# Substitutions in a minibinder against a Myroides phosphoribosyltransferase domain-containing protein

The target is a phosphoribosyltransferase domain-containing protein from Myroides, possibly a single domain of it.

Target sequence: MNGLMKLKKIQTKYCTNFKTLIRNKETLAENLREYLTKIGCELGKEISEEFETQNQTIITPLEESFSEKIFLPQINVIISTKDDYPYLNKGINSTIIGTNYRGYMNFNGIRGIDALTAEIRDIKLPLIKHQVDNLIIAKTVLASSCTAISLAERAYEEYRPKNLIFSAIFYSEYGIKELIEKFPQSKILFVDEPDRITESGMLIPGLGNIDERIKGVA

Starting 63-residue minibinder: MSSSERFDILVDFVERAYELYEAGNRKELMEYLYEMKEEAKKRGDKMLLEVVETVIKVVEKQA

Modelled complex:
Amino acid sequence: MNGLMKLKKIQTKYCTNFKTLIRNKETLAENLREYLTKIGCELGKEISEEFETQNQTIITPLEESFSEKIFLPQINVIISTKDDYPYLNKGINSTIIGTNYRGYMNFNGIRGIDALTAEIRDIKLPLIKHQVDNLIIAKTVLASSCTAISLAERAYEEYRPKNLIFSAIFYSEYGIKELIEKFPQSKILFVDEPDRITESGMLIPGLGNIDERIKGVA
Amino acid sequence: MSSSERFDILVDFVERAYELYEAGNRKELMEYLYEMKEEAKKRGDKMLLEVVETVIKVVEKQA
């Protein structure tokens, strides 16, 4: 992997608005799912801004030549946890430029020797016959980076991408620093300002238990 | 200095380092990296120092 680390803070009114509404305890699960997807759509656009373009000449219906930069073909794989798969991951997939594949891994709650069977059932890693250009690791919450690192290491082994990209909505400075140290040539995109992280790994002011809130469980 | 302001300094550092790196001016990049290393030490900003040192290692390995 070549290149240098890049950090990108996304502070559009659109993203800040929905990030704040996700924090709101009054936000119903259905709207929470929608808001996560909407931010995902914006993240897909912001990730695409990192992609290379090349001058290409086209011919209009008037038989006139026109030259402009157009994105080079990209093969993208978007990997998240199972809980982020239908919302944040889907949103990113809907707007990111290129030929896109999606997957997920669920590491939570799997322990002991029988983990291989459960992990296989909780893993969706698409088979891709071509060189993957971009591996995108998508996380709604990046408090510590443990899960993001695990996702990245396993997916990197599978796809051997040219580029590694992380995206997060709620995050801590600590989590970002951990990613920098582990993947010092990756790009990390995040929405607005960080939260504080407690010793127990909780974000403050935070958003509560996002996985339970998505399901509509109190 | 607040935690939020310290984090903004970190983000700004990484952004400027990336811009210099993409511009291909290795001399200017290395001068900036070592300047920021000394600035981080002067401020007692451990997180910034660790990140600056990480970036220096990456750039030096690519030489």

The site combines the target's N-terminal segment (Gly3 to Lys9), a helix bearing Glu173, Lys177 and Ile180, and nearby strand and loop residues including Tyr171, Phe190 and Pro194. The binder meets it with helices 1 and 3. All structures and binding effects described here come from computation rather than measurement. Residues belong to the binder unless assigned to the target.

## E50D and Q62F

The binder carrying E50D and Q62F is predicted to match the starting design, which remains the running best. On helix 3, the shorter Asp50 keeps the salt bridge to target Lys177. Phe62 rests against target Gly3, replacing a hydrogen bond to its backbone.

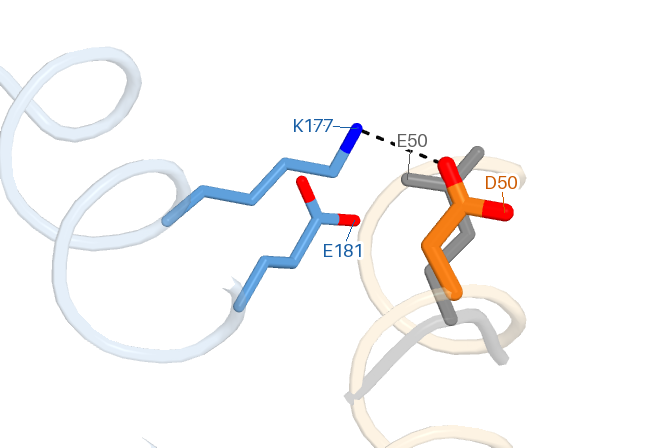
E50D beside target Lys177 and Glu181, with the old side chain gray, the new one orange and target residues blue. The close-ups each come from a single predicted structure, whose polar contacts are dashed; some don't hold up in repeat predictions, and the text doesn't count them.

## Y18D and M47Y

The complex bearing Y18D and M47Y is predicted to be looser than with the running best. Asp18 hydrogen-bonds to the backbone of target Leu4 but gives up tyrosine's packing against target Leu4 and Lys6. Tyr47 adds contact with target Tyr174, while Val55 and Val58 lose target Leu4. Reduced burial of that leucine may explain the decline.

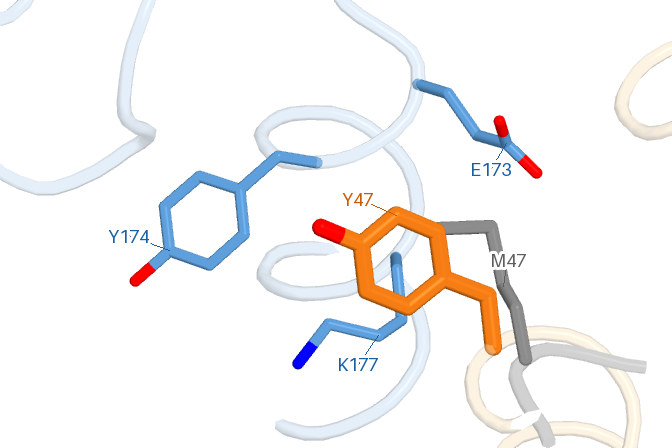
M47Y beside target Glu173, Tyr174 and Lys177.

## S3Y, R6H and F7Y

With S3Y, R6H and F7Y in helix 1, predicted affinity falls sharply. Tyr3 exchanges a hydrogen bond to target Glu173 for contact with target Arg196, although His6 now bonds to that glutamate. Tyr7 gains hydrogen bonds to target Tyr171 and Glu173 but loses target Ile176, suggesting that its hydroxyl fits this largely nonpolar pocket poorly.

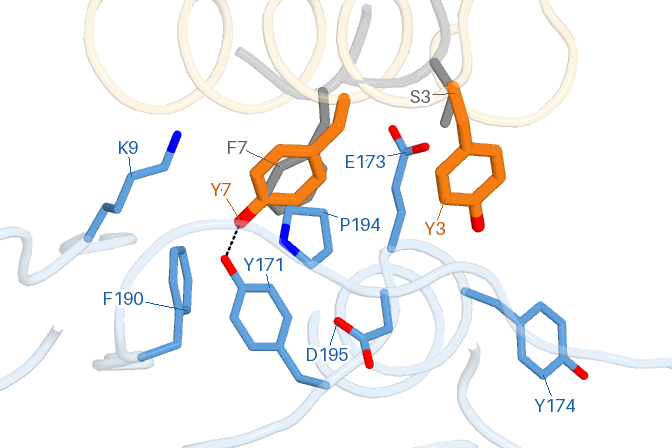
F7Y and S3Y near target Tyr171, Glu173, Phe190 and Pro194.

## Y18M and E50Y

Versus the running best, the Y18M and E50Y variant is predicted to bind far worse. Met18 retains target Leu4 but loses target Lys6. Tyr50 lies against target Ile180 and Glu181, forfeiting the salt bridge to target Lys177. Val58 and Gln62 also lose contacts, and neither substitution can be singled out.

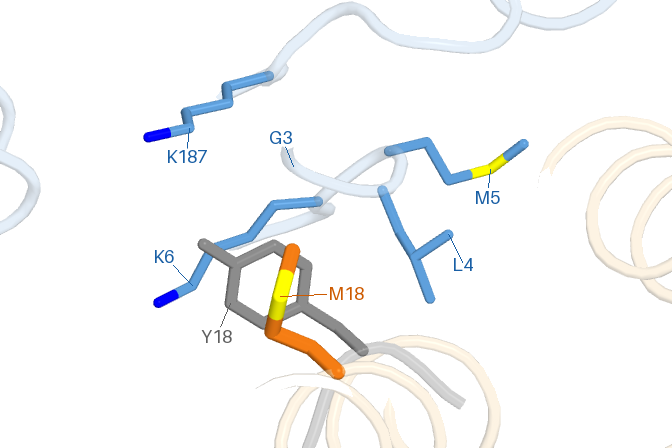
Y18M near target Leu4, Met5 and Lys6.

## A17W and Y18E

For A17W with Y18E, computed affinity is down steeply. The variant cannot be placed reliably on the target, so contacts offer no explanation. Possibly tryptophan crowds target Leu4, which Ala17 only grazes, or glutamate replaces the tyrosine ring poorly.

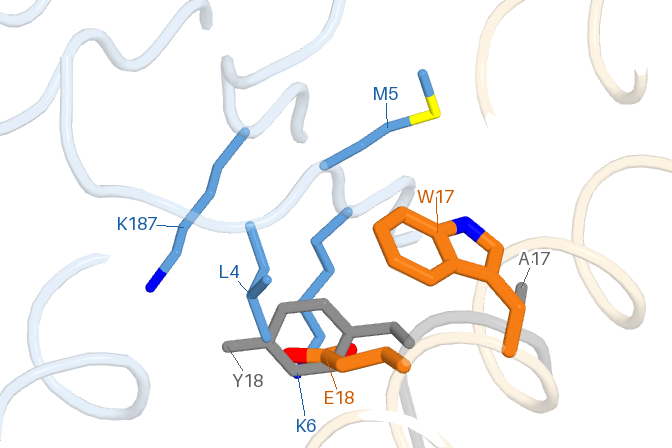
Y18E and A17W with target Leu4, Met5 and Lys6.

## S4K, E15N and Y18L

In predicted binding, S4K, E15N and Y18L together improve on the running best and are carried forward. Lys4 forms a salt bridge to target Glu193, despite the nearby positive charge of target Lys9. Asn15 hydrogen-bonds to the backbone of target Leu7, where Glu15 has no lasting contact. Leu18 preserves packing against target Leu4 and Lys6, and Val59 now reaches that leucine too. The gain may come from adding polar contacts while keeping nonpolar ones.

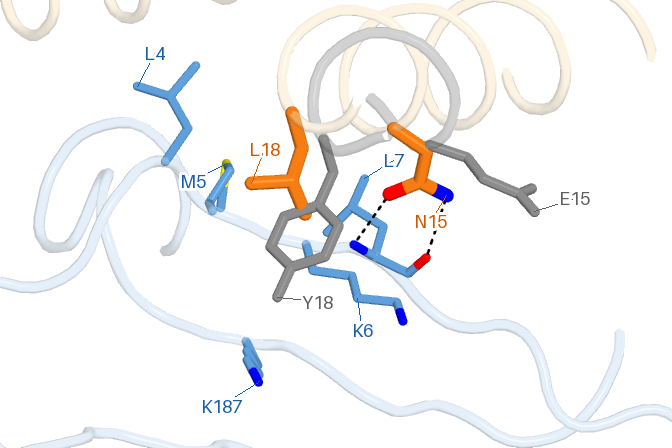
Y18L and E15N beside target Leu4, Lys6 and Leu7.

## D8W and V59I

The binder carrying D8W and V59I is predicted to match the new running best and is not retained. Trp8 trades the salt bridge with target Lys9 for broad packing against target Lys9, Phe190, Glu193 and Pro194, while Lys4 loses its own salt bridge. Ile59 touches target Leu4 as valine does. Added packing may offset lost charge pairing.

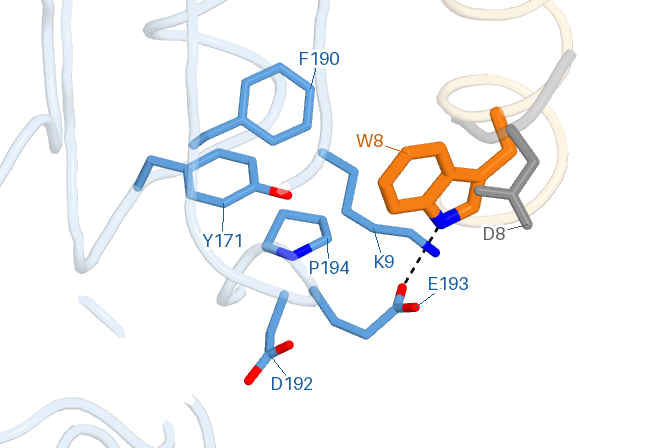
D8W among target Lys9, Phe190, Glu193 and Pro194.

## D8Q, N15M and V58F

The modelled complex with D8Q, N15M and V58F is looser than with the running best. Gln8 reduces the salt bridge with target Lys9 to a hydrogen bond, and Met15 replaces the backbone bond to target Leu7 with packing. Phe58 additionally reaches target Gly3, but Ser3 and Lys4 lose polar interactions. Here the extra surface apparently fails to compensate.

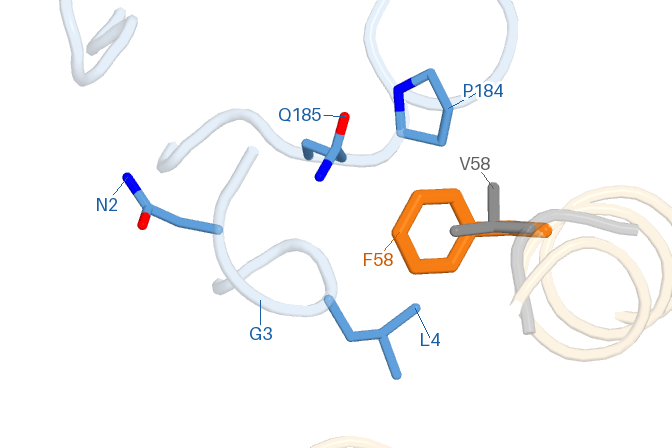
V58F beside target Gly3, Leu4, Pro184 and Gln185.

## F7Y, N15W and T54I

With F7Y, N15W and T54I, predicted affinity falls greatly. Tyr7 again loses target Ile176. Trp15 leans on target Lys6 without asparagine's backbone bond, and Ile54 shifts from target Pro184 to target Ile180 and Glu181. Val11 and Leu18 lose target Leu7 and Leu4, respectively, suggesting that helix 1 sits less snugly.

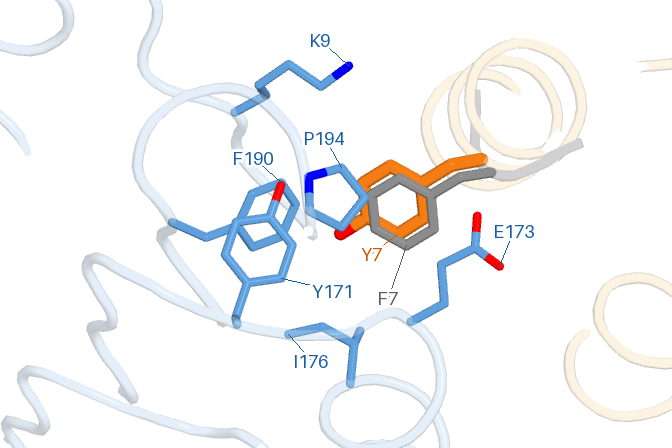
F7Y among target Tyr171, Ile176, Phe190 and Pro194.

## S3A, K4N and Q62E

Versus the running best, the S3A, K4N and Q62E variant is expected to bind about equally well and is not adopted. Ala3 loses the hydrogen bond to target Glu173, and Asn4 touches target Glu193 without a salt bridge. Position 62 stays marginal. Neither lost bond appears essential.

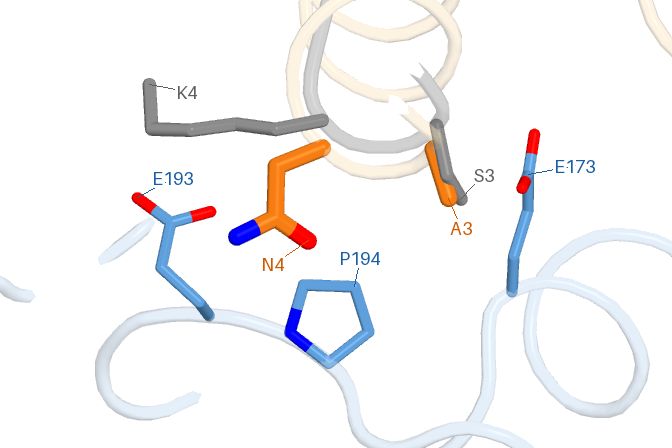
K4N and S3A near target Glu173, Glu193 and Pro194.

## S3P and E50A

For S3P with E50A, computed affinity is essentially flat, and the running best stands. Pro3 gives up the hydrogen bond to target Glu173, and Ala50 the salt bridge to target Lys177. Removing Glu50 also removes its like-charge approach to target Glu181, which may balance the loss.

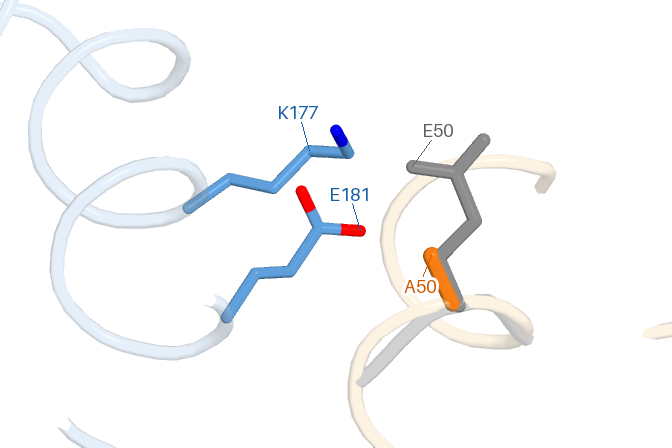
E50A beside target Lys177 and Glu181.

## S3V, V14L and Q62H

In predicted binding, S3V, V14L and Q62H are a step backward. Val3 exchanges its bond to target Glu173 for contact with target Pro194 and Arg196, and His62 hydrogen-bonds to target Gln185. Leu14 gains target Ile180 but loses target Lys6. Because positions 3 and 62 tolerate other substitutions, Leu14 is a plausible but unproven cause.

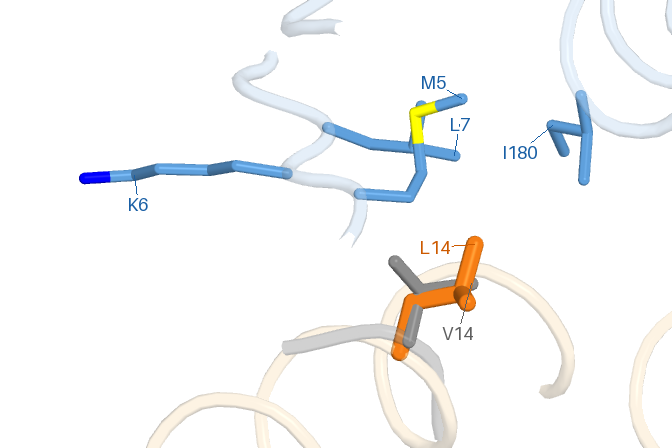
V14L among target Met5, Lys6, Leu7 and Ile180.

## Y21F, T54Y and V59F

The binder carrying Y21F, T54Y and V59F is predicted to underperform the running best by a wide margin. Phe21 keeps target Gly3 and Leu4, and Tyr54 adds a hydrogen bond to the backbone of target Glu181. However, Phe59 loses target Leu4 and Val58 loses target Pro184. Two new rings may be too bulky for this face of helix 3.

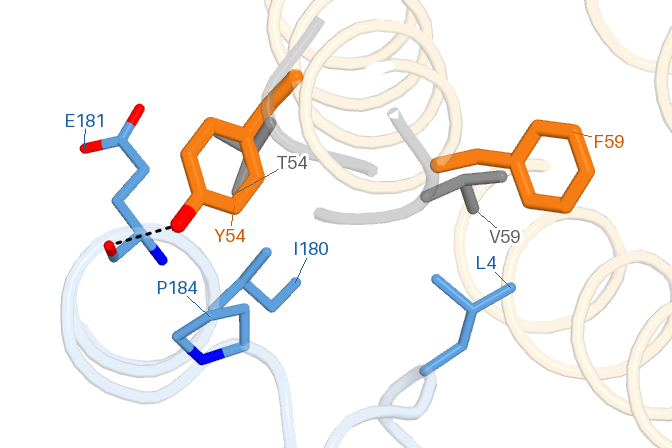
T54Y and V59F with target Leu4, Glu181 and Pro184.

## F7M and M47I

The complex bearing F7M and M47I is predicted to be tighter, and this variant becomes the running best. Met7 keeps all of phenylalanine's partners, including target Ile176, and its flexible chain may fit them better. Ile47 adds target Tyr174 to its contacts with target Glu173 and Lys177. Lys4 switches its salt bridge to target Asp192, and Arg6 meets target Glu173 as Ser3 loses its bond there. Neither substitution is tested alone.

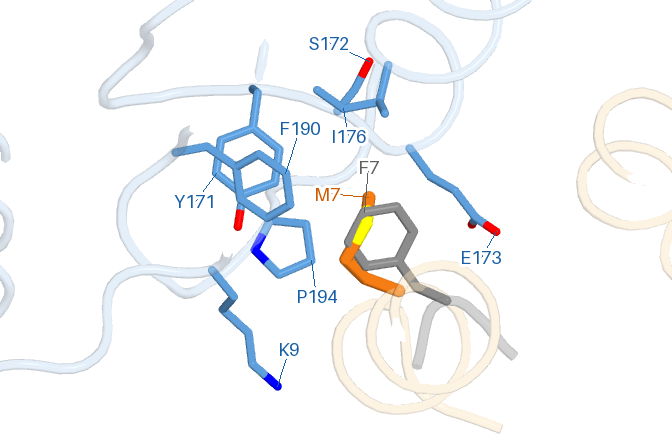
F7M among target Tyr171, Glu173, Ile176, Phe190 and Pro194.

## N15D and E50D

With N15D and E50D, predicted affinity holds steady, leaving the running best unchanged. Asp50 again preserves the salt bridge to target Lys177. Asp15 loses the backbone bond to target Leu7, which therefore seems dispensable here.

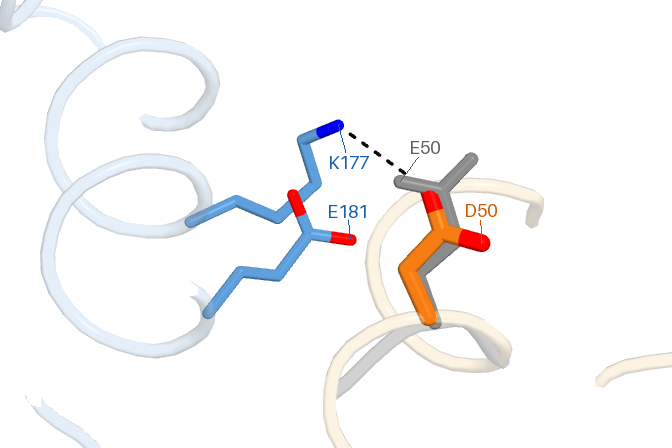
E50D beside target Lys177 and Glu181.

## K4F, L18V and V58I

Versus the running best, the K4F, L18V and V58I variant is predicted to bind far worse. Phe4 contacts target Glu193 and Pro194 but cannot form the salt bridge to target Asp192, and Arg6 loses one with target Glu173. Ile58 keeps valine's partners. Both the shortened Val18 and the unchanged Val14 lose target Lys6, a loss shared with other unfavorable variants that may matter here.

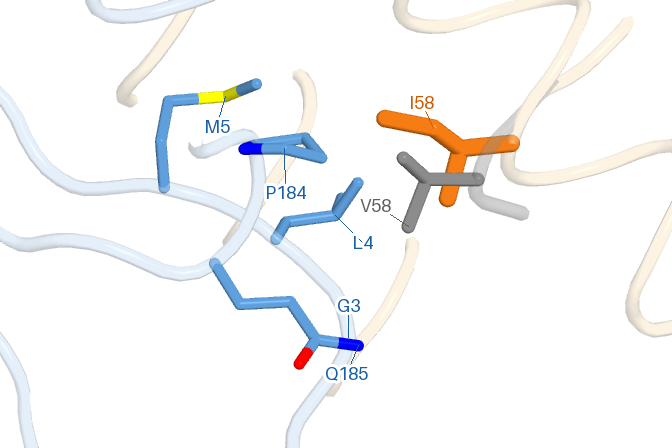
V58I near target Leu4, Pro184 and Gln185.

## I47A and V55L

For I47A with V55L, computed affinity is about level, and neither is kept. Ala47 retains only target Lys177, while Leu55 loses close packing against target Leu4 and Met5. New contacts, Leu10 with target Ile180 and Thr54 with target Pro184, may compensate but do not clearly explain this tolerance.

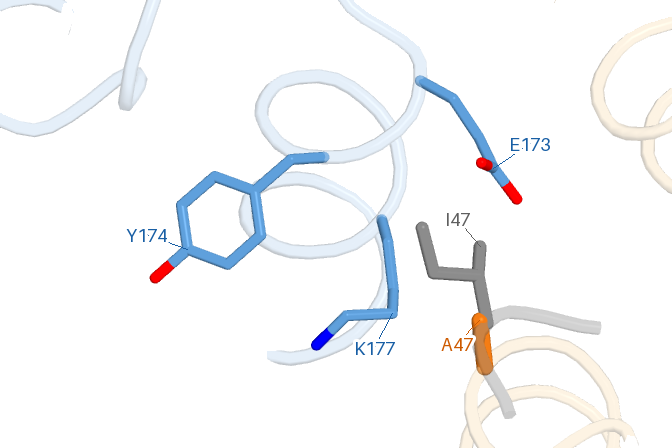
I47A beside target Glu173, Tyr174 and Lys177.

## K4L, N15I and V59L

In predicted binding, K4L, N15I and V59L are a large step backward. No dependable binding geometry emerges, so the cause is uncertain. The substitutions remove the groups that bond to target Asp192 and Leu7 and reshape a side chain next to target Leu4.

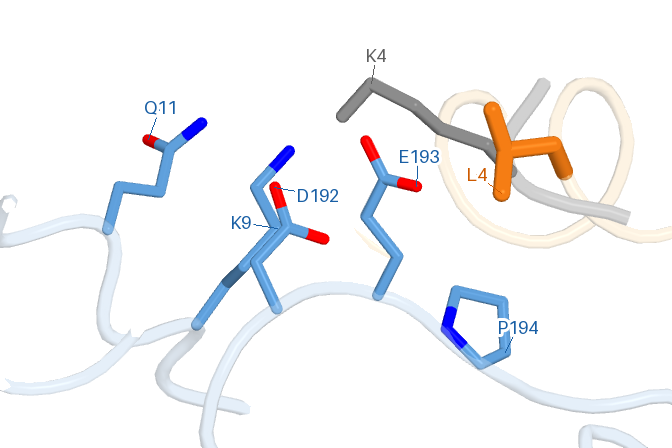
K4L, laid onto the earlier design's pose, near target Lys9, Asp192 and Glu193.

## The resulting design and the target's preferences

The overall best design carries S4K, F7M, E15N, Y18L and M47I. It has a confidently modelled interface and is predicted to bind better than the start.

Final sequence: MSSKERMDILVDFVNRALELYEAGNRKELMEYLYEMKEEAKKRGDKILLEVVETVIKVVEKQA

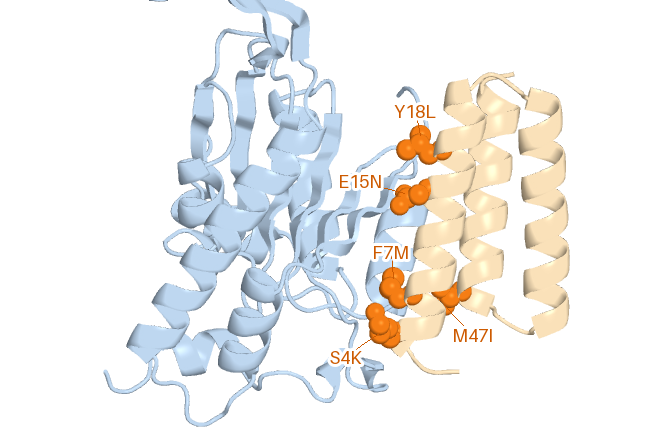
The whole final complex, with the target pale blue, the binder pale orange and side chains differing from the start as orange spheres.

The predictions favor a nonpolar face on helix 1. Position 7 suits methionine or phenylalanine against target Tyr171, Ile176, Phe190 and Pro194. Val11, Val14, Leu18 and Tyr21 cover the target's N-terminal segment, with position 18 best served by a side chain that reaches both target Leu4 and Lys6. On helix 3, compact residues at 54, 55, 58 and 59 fit around target Leu4, Ile180 and Pro184.

Around this core, the predictions favor polar residues at 4 and 15, although no single bond there appears indispensable. Positions 3, 8, 47, 50 and 62 accept some variation. Choices to avoid are tyrosine at 7, acidic or shorter residues at 18, hydrophobic residues at 4 and 15, and aromatic bulk at 54, 58 and 59. Each of these preferences is inferred from variants carrying several substitutions at once.